# Nanobody substitutions against a Guillardia theta kinase association domain

The target was the Guillardia theta calcium/calmodulin-dependent protein kinase II association-domain domain-containing protein.

Target sequence: MSFGRAEEGVVKALQDILESAGNKDWEKYEKLCDKDITCFEPESVGNVAKGLAFHKYYFDLPSGPSSGIKNNVTLADLNVRILGEGNSAVACYNRLIQKLEDGSPVTVKSHESRVFEMKQGKWVCVHFHRS

Starting nanobody, numbered sequentially along the chain: QVQLVESGGGLVQTGDSLRLSCAASGRTLILLIMGWFRQAPGKERELVAAISLSGSTTYYADFAKGRFTISRDNAKNMLYLRMSSLKPEDTAVYYCAASQAVFLQYSPSDYPYWGQGTQVTVSS

This is the structural model for those sequences.
Amino acid sequence: MSFGRAEEGVVKALQDILESAGNKDWEKYEKLCDKDITCFEPESVGNVAKGLAFHKYYFDLPSGPSSGIKNNVTLADLNVRILGEGNSAVACYNRLIQKLEDGSPVTVKSHESRVFEMKQGKWVCVHFHRS
Amino acid sequence: QVQLVESGGGLVQTGDSLRLSCAASGRTLILLIMGWFRQAPGKERELVAAISLSGSTTYYADFAKGRFTISRDNAKNMLYLRMSSLKPEDTAVYYCAASQAVFLQYSPSDYPYWGQGTQVTVSS
């Protein structure tokens, strides 16, 4: 039988979020997140950040995207769990980031979980924890 | 745990159209990026086209632009390549490939999952 449509929708939203963040595409990123989103991440220094203003600060920093060179980002151990009556979900994964640091290749790992809610036929991220 | 199987290759004439299919099975949720590569005799494997899970991001090699269309049907776990206006230069083994990468990838070494390939031969 086919795999679950709900899980597919969540993974699609997840890929779009990560892609838009990496490309600093605010217009796309903003639409994939709830306006009251909460998060923990290293940049919040142990505090819960609420709303999108915290995220937009980093999108607006003067380092524009490189047109020819990007970090490689791979998802490992991706698990998606549909909750309730199909309108909530949790996605957990390791994000592996390959980049150059002073000309030498390095890999950085991030442990991430995201909570999604189905709103108006679209999966939107309502919370995430990144460490 | 992921298996990719191509089909739809064959012998066609210059100017013909052909649609390649790739069936994915196993843990297909991890296949964020899929692509078609081709390898002609004596040449290295080269990217033809690549596509994101949603289909919102695509890439086409210069030789494919305007002639080939990549698409995927996630409900059926299928990847497609519609090829039109085929030329003898398009003769190659065509491979389906997939990756857990977030962004499109352009090198064969960036794709850990591969099919066995399907032969496309375009005669004069």
């Amino acid at each position: 039988m086919s795999f679950g449509r709900a899980e597919e929708g969540v993974v699609k939203a997840l890929q779009d979020i990560l892609e838009s963040a990496g490309n600093k595409d605010w217009e796309k990123y903003e639409k994939l997140c709830d306006k009251d989103i909460t998060c923990f991440e290293p940049e919040s220094v142990g505090n819960v950040a609420k709303g999108l203003a915290f995220h937009k600060y980093y999108f607006d920093l003067p380092s524009g995207p490189s047109s020819g060179i990007k970090n490689n980002v791979t998802l490992a151990d991706l698990n998606v769990r549909i909750l309730g009556e199909g309108n909530s979900a949790v996605a957990c994964y390791n994000r592996l980031i390959q980049k150059l640091e002073d000309g030498s290749p390095v890999t950085v790992k991030s442990h991430e979980s995201r909570v999604f809610e189905m709103k108006q036929g679209k999966w939107v991220c309502v919370h995430f924890h990144r460490s | 745990q992921v298996q990719l199987v191509e089909s739809g290759g064959g012998l066609v004439q210059t100017g013909d159209s052909l649609r390649l299919s790739c069936a994915a099975s196993g843990r297909t949720l991890i296949l964020l990026i899929m692509g078609w590569f081709r390898q002609a005799p004596g040449k290295e494997r080269e990217l033809v086209a690549a596509i994101s899970l949603s289909g919102s991001t695509t890439y086409y090699a210069d030789f494919a632009k305007g002639r080939f269309t990549i698409s995927r049907d996630n409900a059926k776990n299928m990847l497609y390549l519609r090829m039109s206006s085929l030329k003898p230069e398009d003769t190659a083994v065509y491979y389906c490939a997939a990756s857990q990468a977030v962004f499109l990838q352009y090198s064969p070494s960036d794709y850990p999952y591969w099919g066995q390939g399907t032969q496309v031969t375009v005669s004069s």

All structures and effects reported here came from comparing computed predictions, and none was measured.

## CDR3 beside the target strand

For the first candidate, A to V at position 101, predicted binding deteriorated relative to the parent, the best design so far. The binder's alanine had only grazed target Q15, V73 and T74, and the valine variant could not be placed on the target with confidence. Both neighboring binder residues formed backbone hydrogen bonds with the target strand, so a branch close to the backbone may have disturbed that pairing.

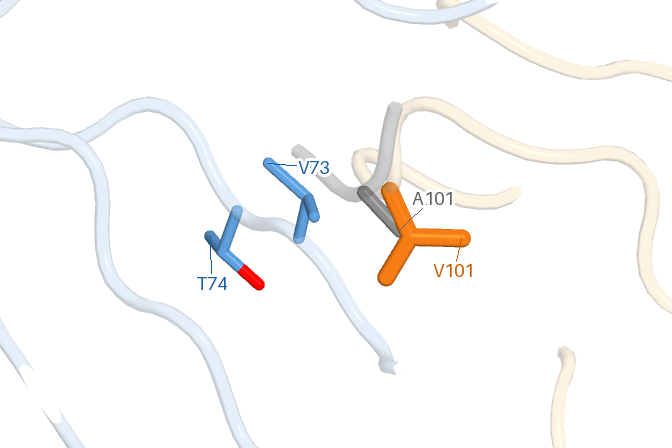
A to V at position 101 near target V73 and T74, with the old side chain in gray, the new one in orange and target residues in blue. Here and below, any dashes link polar atoms that lie close in one sampled model; some don't hold up in repeat predictions, and the text doesn't count them.

With A to M at position 101, the binding outlook was likely neutral. Methionine reached target N72, a contact that alanine lacked, but the parent was retained. Since this larger side chain was tolerated, valine's difficulty probably lay in its shape.

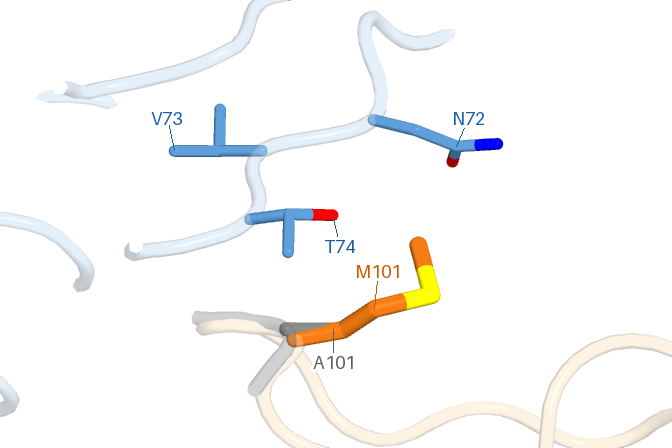
A to M at position 101, shown with target N72, V73 and T74.

## CDR1 and CDR2 along the target helix

The substitution L to Y at position 32 gave a predicted interface far worse than the parent's. Leucine had rested against target L75 while its backbone hydrogen-bonded to target Q15. No reliable binding pose emerged with tyrosine, whose rigid ring and hydroxyl may have been too much for the space between helix and strand.

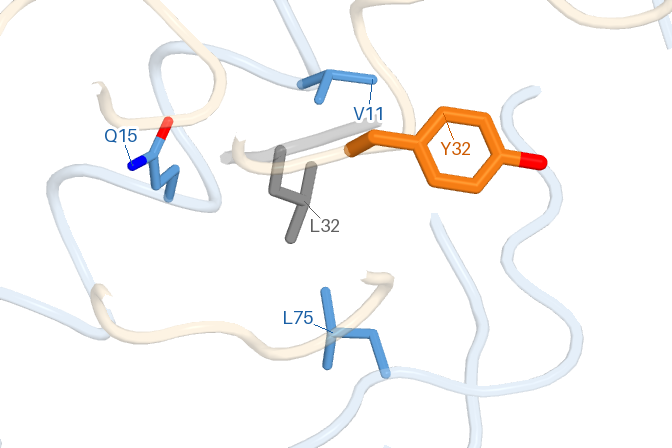
L to Y at position 32, shown with target V11, Q15 and L75.

When it came to S to D at position 54, modelled binding became much worse, and the complex was uncertain. Serine had lain against target K12. Aspartate might have paired with that lysine, but target D16 was also nearby, so repulsion or the cost of shedding water from a carboxylate may have dominated.

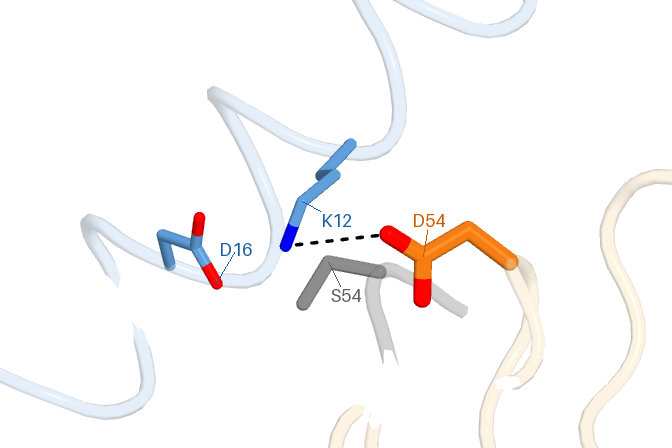
S to D at position 54, shown with target K12 and D16.

The change T to Y at position 57 was predicted to be roughly neutral for binding. Threonine had hydrogen-bonded to target E19, whereas tyrosine packed against E19 and K28 and hydrogen-bonded to target D25. Elsewhere, binder I30 gained contact with target F3 and V11, and binder L32 with Q15. However, the hydrogen bonds from binder R27 to target L78 and from binder Q100 to target L75 disappeared, as did packing of binder L29 on target E7. Gains and losses apparently cancelled, and threonine was kept.

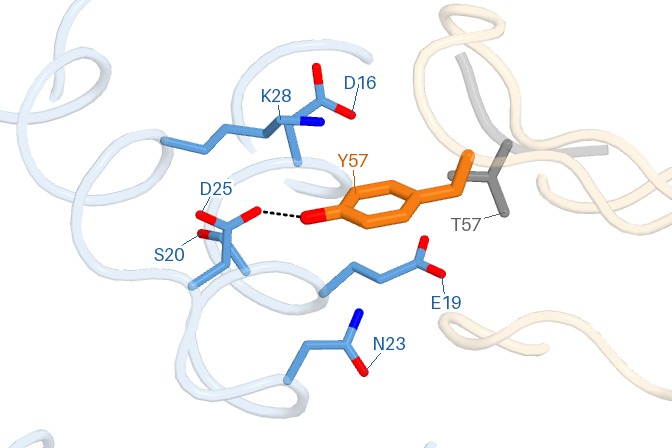
T to Y at position 57, shown with target D16, E19, S20, N23, D25 and K28.

For the variant with T to I at position 57, predicted binding deteriorated sharply, and no dependable pose was found. Threonine and tyrosine had each offered a hydroxyl to an acidic target residue. Isoleucine could not, which suggested that a purely nonpolar side chain suited this surface poorly.

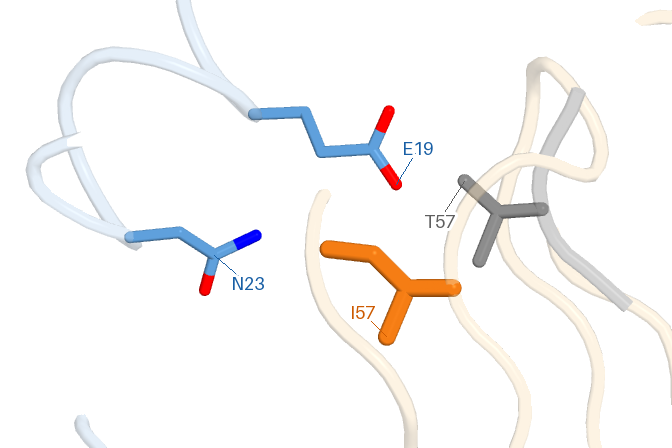
T to I at position 57, shown with target E19 and N23.

For S to K at position 52, the predicted binding outlook was positive. Serine had scarcely reached target Q15, whereas lysine lay along Q15 and E19 and formed salt bridges with target D16 and E19. These pairings presumably outweighed both the nearby positive charge of target K28 and the loss of the hydrogen bond from binder T57 to E19. This candidate became the parent.

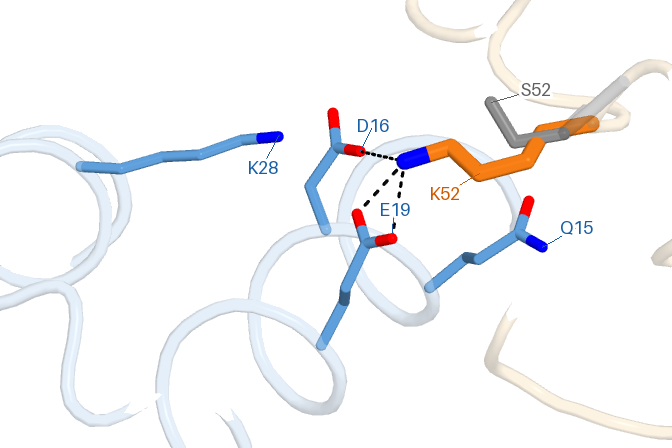
S to K at position 52, shown with target Q15, D16, E19 and K28.

## CDR1 and CDR3 around the target strand and loops

The substitution I to G at position 30 produced a predicted interface better than the parent's. Isoleucine had made no consistent target contact, and glycine merely brushed target L78. Binder framework residue N74 gained packing on target F3, while binder Q100 lost one hydrogen bond to the backbone of target L75. These contacts did not clearly explain the gain, although glycine may have let the loop settle more easily. G30 was carried forward with K52.

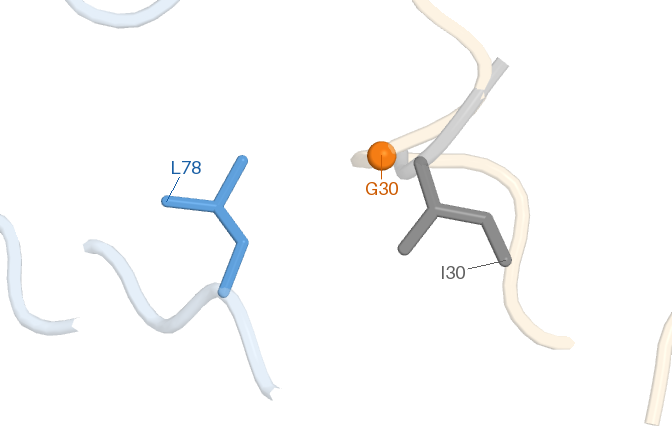
I to G at position 30, shown with target L78.

With F to M at position 103, modelled binding stayed about where it was. Phenylalanine had covered target E19, G22 and V73. Methionine kept the first two contacts and lost the third, while binder N77 gained one with target S2. An aromatic ring therefore seemed dispensable here, though the parent was unchanged.

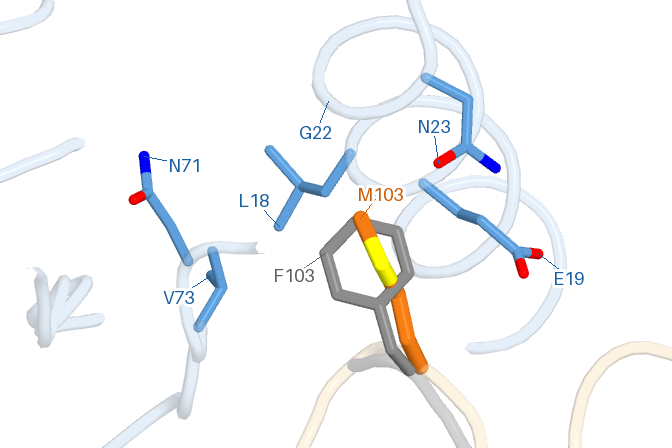
F to M at position 103, shown with target L18, E19, G22, N23, N71 and V73.

The change R to K at position 27 was computed to be about neutral and was not adopted. Arginine had hydrogen-bonded to the backbone of target L78, and lysine found no lasting partner. That bond probably contributed little, as is common where water competes for the same groups.

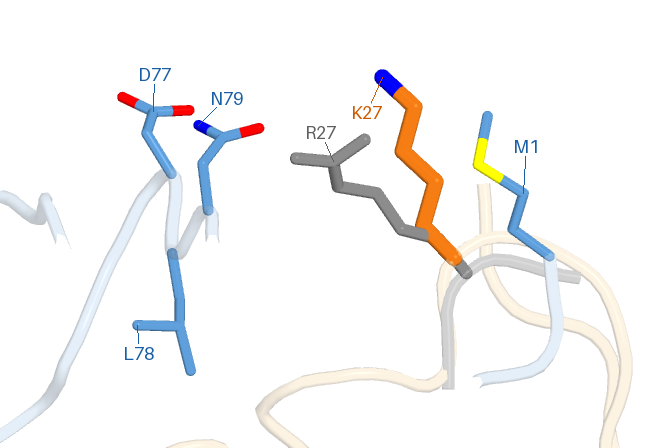
R to K at position 27, shown with target M1, D77, L78 and N79.

For the candidate with Q to T at position 100, binding probably persisted unchanged. Threonine preserved the backbone-to-backbone hydrogen bond with target L75 and added a second bond to that residue's backbone, while binder N74 lost contact with target F3. The extra bond brought no net benefit, and glutamine remained.

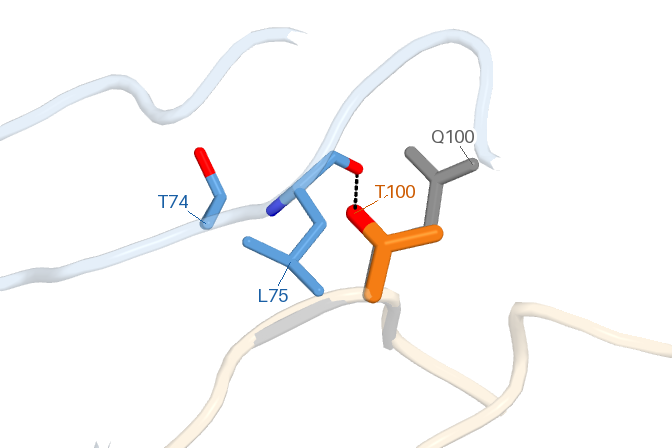
Q to T at position 100, shown with target T74 and L75.

## The middle of the helix and the adjacent strand

For K to Y at position 52, the predicted binding outlook was strongly negative. Tyrosine still packed against target Q15 and E19 and removed the like-charge encounter with target K28, but both salt bridges were gone. Together with the earlier result against serine, this implied that lysine's advantage came mainly from its charge. K52 was retained.

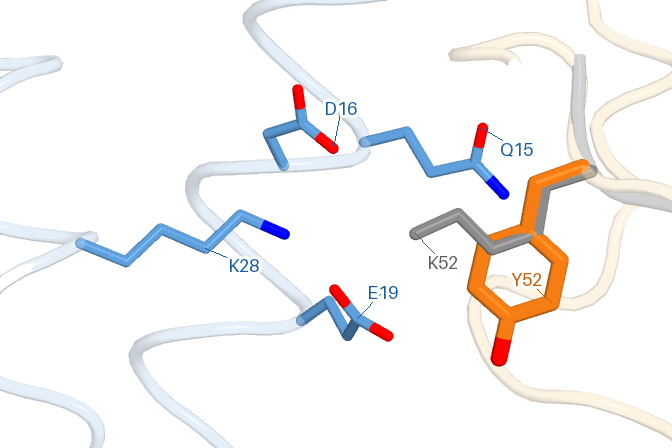
K to Y at position 52, shown with target Q15, D16, E19 and K28.

The substitution Q to I at position 100 gave a predicted interface about equal to the parent's. Isoleucine added packing on target T74 and kept the backbone pairing with target L75, but it did not displace glutamine. Branching near the backbone was evidently tolerated here, unlike at position 101.

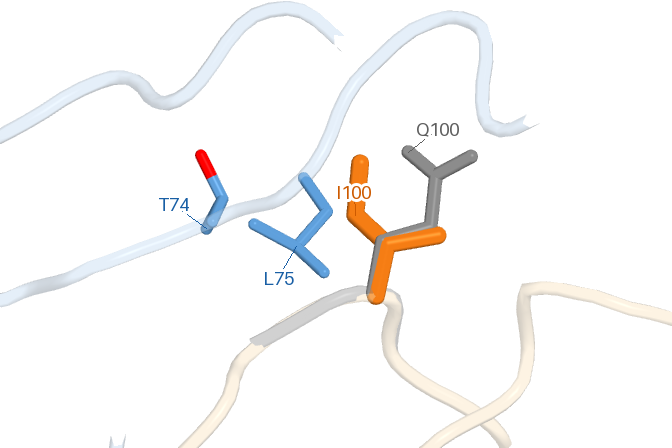
Q to I at position 100, shown with target T74 and L75.

When it came to Q to M at position 100, expected binding again held level, and the parent stood. The backbone bond to target L75 survived, although binder N74 lost its packing on target F3. Polar, branched and flexible nonpolar side chains had all performed alike, suggesting that this position worked chiefly through its main chain.

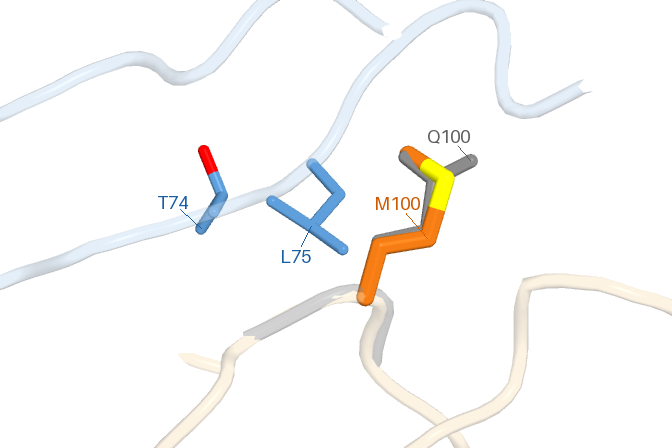
Q to M at position 100, shown with target T74 and L75.

## The target's N-terminal region

The change L to W at position 53 was predicted to stabilize binding. In the parent, leucine packed only on target V11. Tryptophan spread across target F3, E8, V11 and K12 and hydrogen-bonded to the backbone of E8, while its own backbone bonded to target Q15. The broad indole ring probably suited this patch because it could both cover nonpolar surface and donate a hydrogen bond. This candidate became the parent.

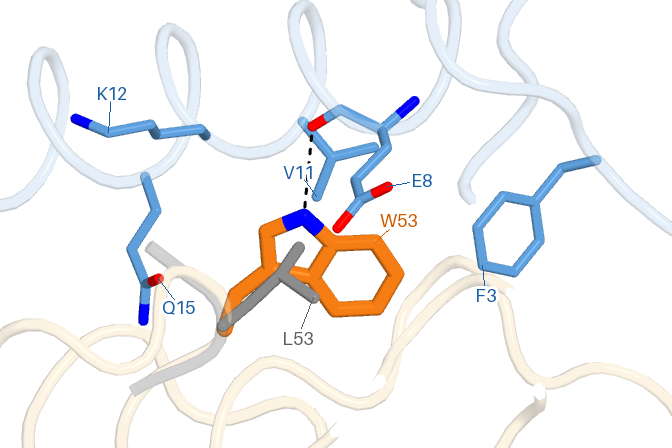
L to W at position 53, shown with target F3, E8, V11, K12 and Q15.

For the variant with L to F at position 29, predicted binding deteriorated. Leucine had nestled against target F3, V11 and V80, and phenylalanine kept those contacts while adding target E7 and L78. The longer contact list did not explain the decline, though the ring may have crowded a site that leucine already filled. L29 was kept.

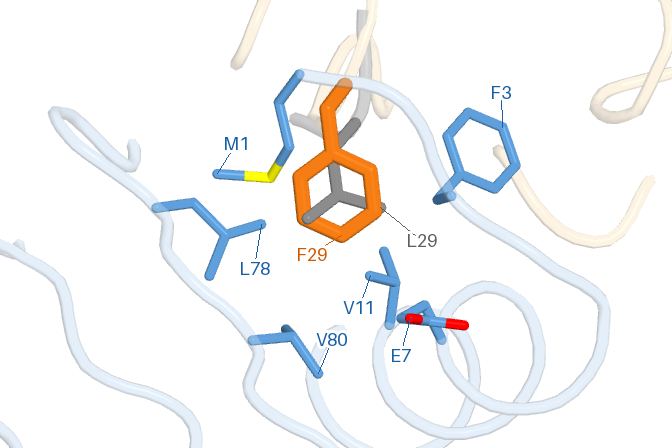
L to F at position 29, shown with target M1, F3, E7, V11, L78 and V80.

## The assembled interface

The best design overall combined I to G at position 30, S to K at position 52 and L to W at position 53. Its interface was modelled with confidence, and its predicted binding was far better than that of the starting nanobody.

Final sequence: QVQLVESGGGLVQTGDSLRLSCAASGRTLGLLIMGWFRQAPGKERELVAAIKWSGSTTYYADFAKGRFTISRDNAKNMLYLRMSSLKPEDTAVYYCAASQAVFLQYSPSDYPYWGQGTQVTVSS

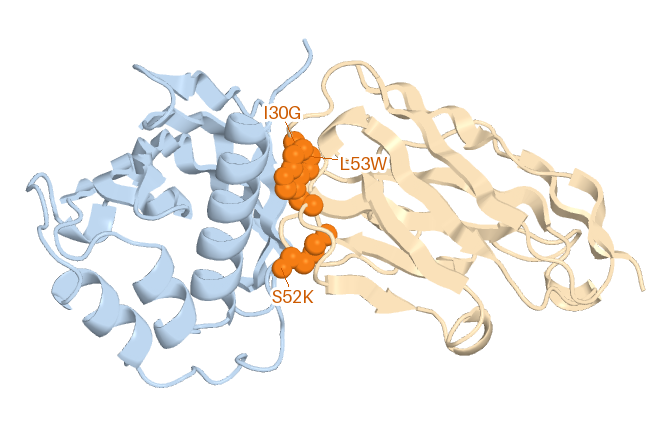
The whole final complex, with the target in pale blue, the binder in pale orange and side chains that differ from the start as orange spheres.

Along the target helix, the predictions favored a positive side chain at binder position 52, paired with target D16 and E19, and a large hydrogen-bonding aromatic at position 53, covering target F3, E8, V11 and K12. They preferred leucine to an aromatic at position 29, against target F3, V11 and V80, and at position 32, against target L75. They also favored glycine over isoleucine at position 30.

Backbone hydrogen bonds ran from binder positions 32, 53 and 102 to target Q15, and from positions 100 and 102 to target L75 and V73, respectively. Binder V102 also packed on target L18, E19, V73 and L75, and binder N74 bonded to target E8, but neither was varied. Positions 27, 100 and 103 tolerated the alternatives tried. The predictions argued against aspartate at position 54, isoleucine at 57, valine at 101 and, once lysine was in place, trading its charge for an aromatic ring at 52.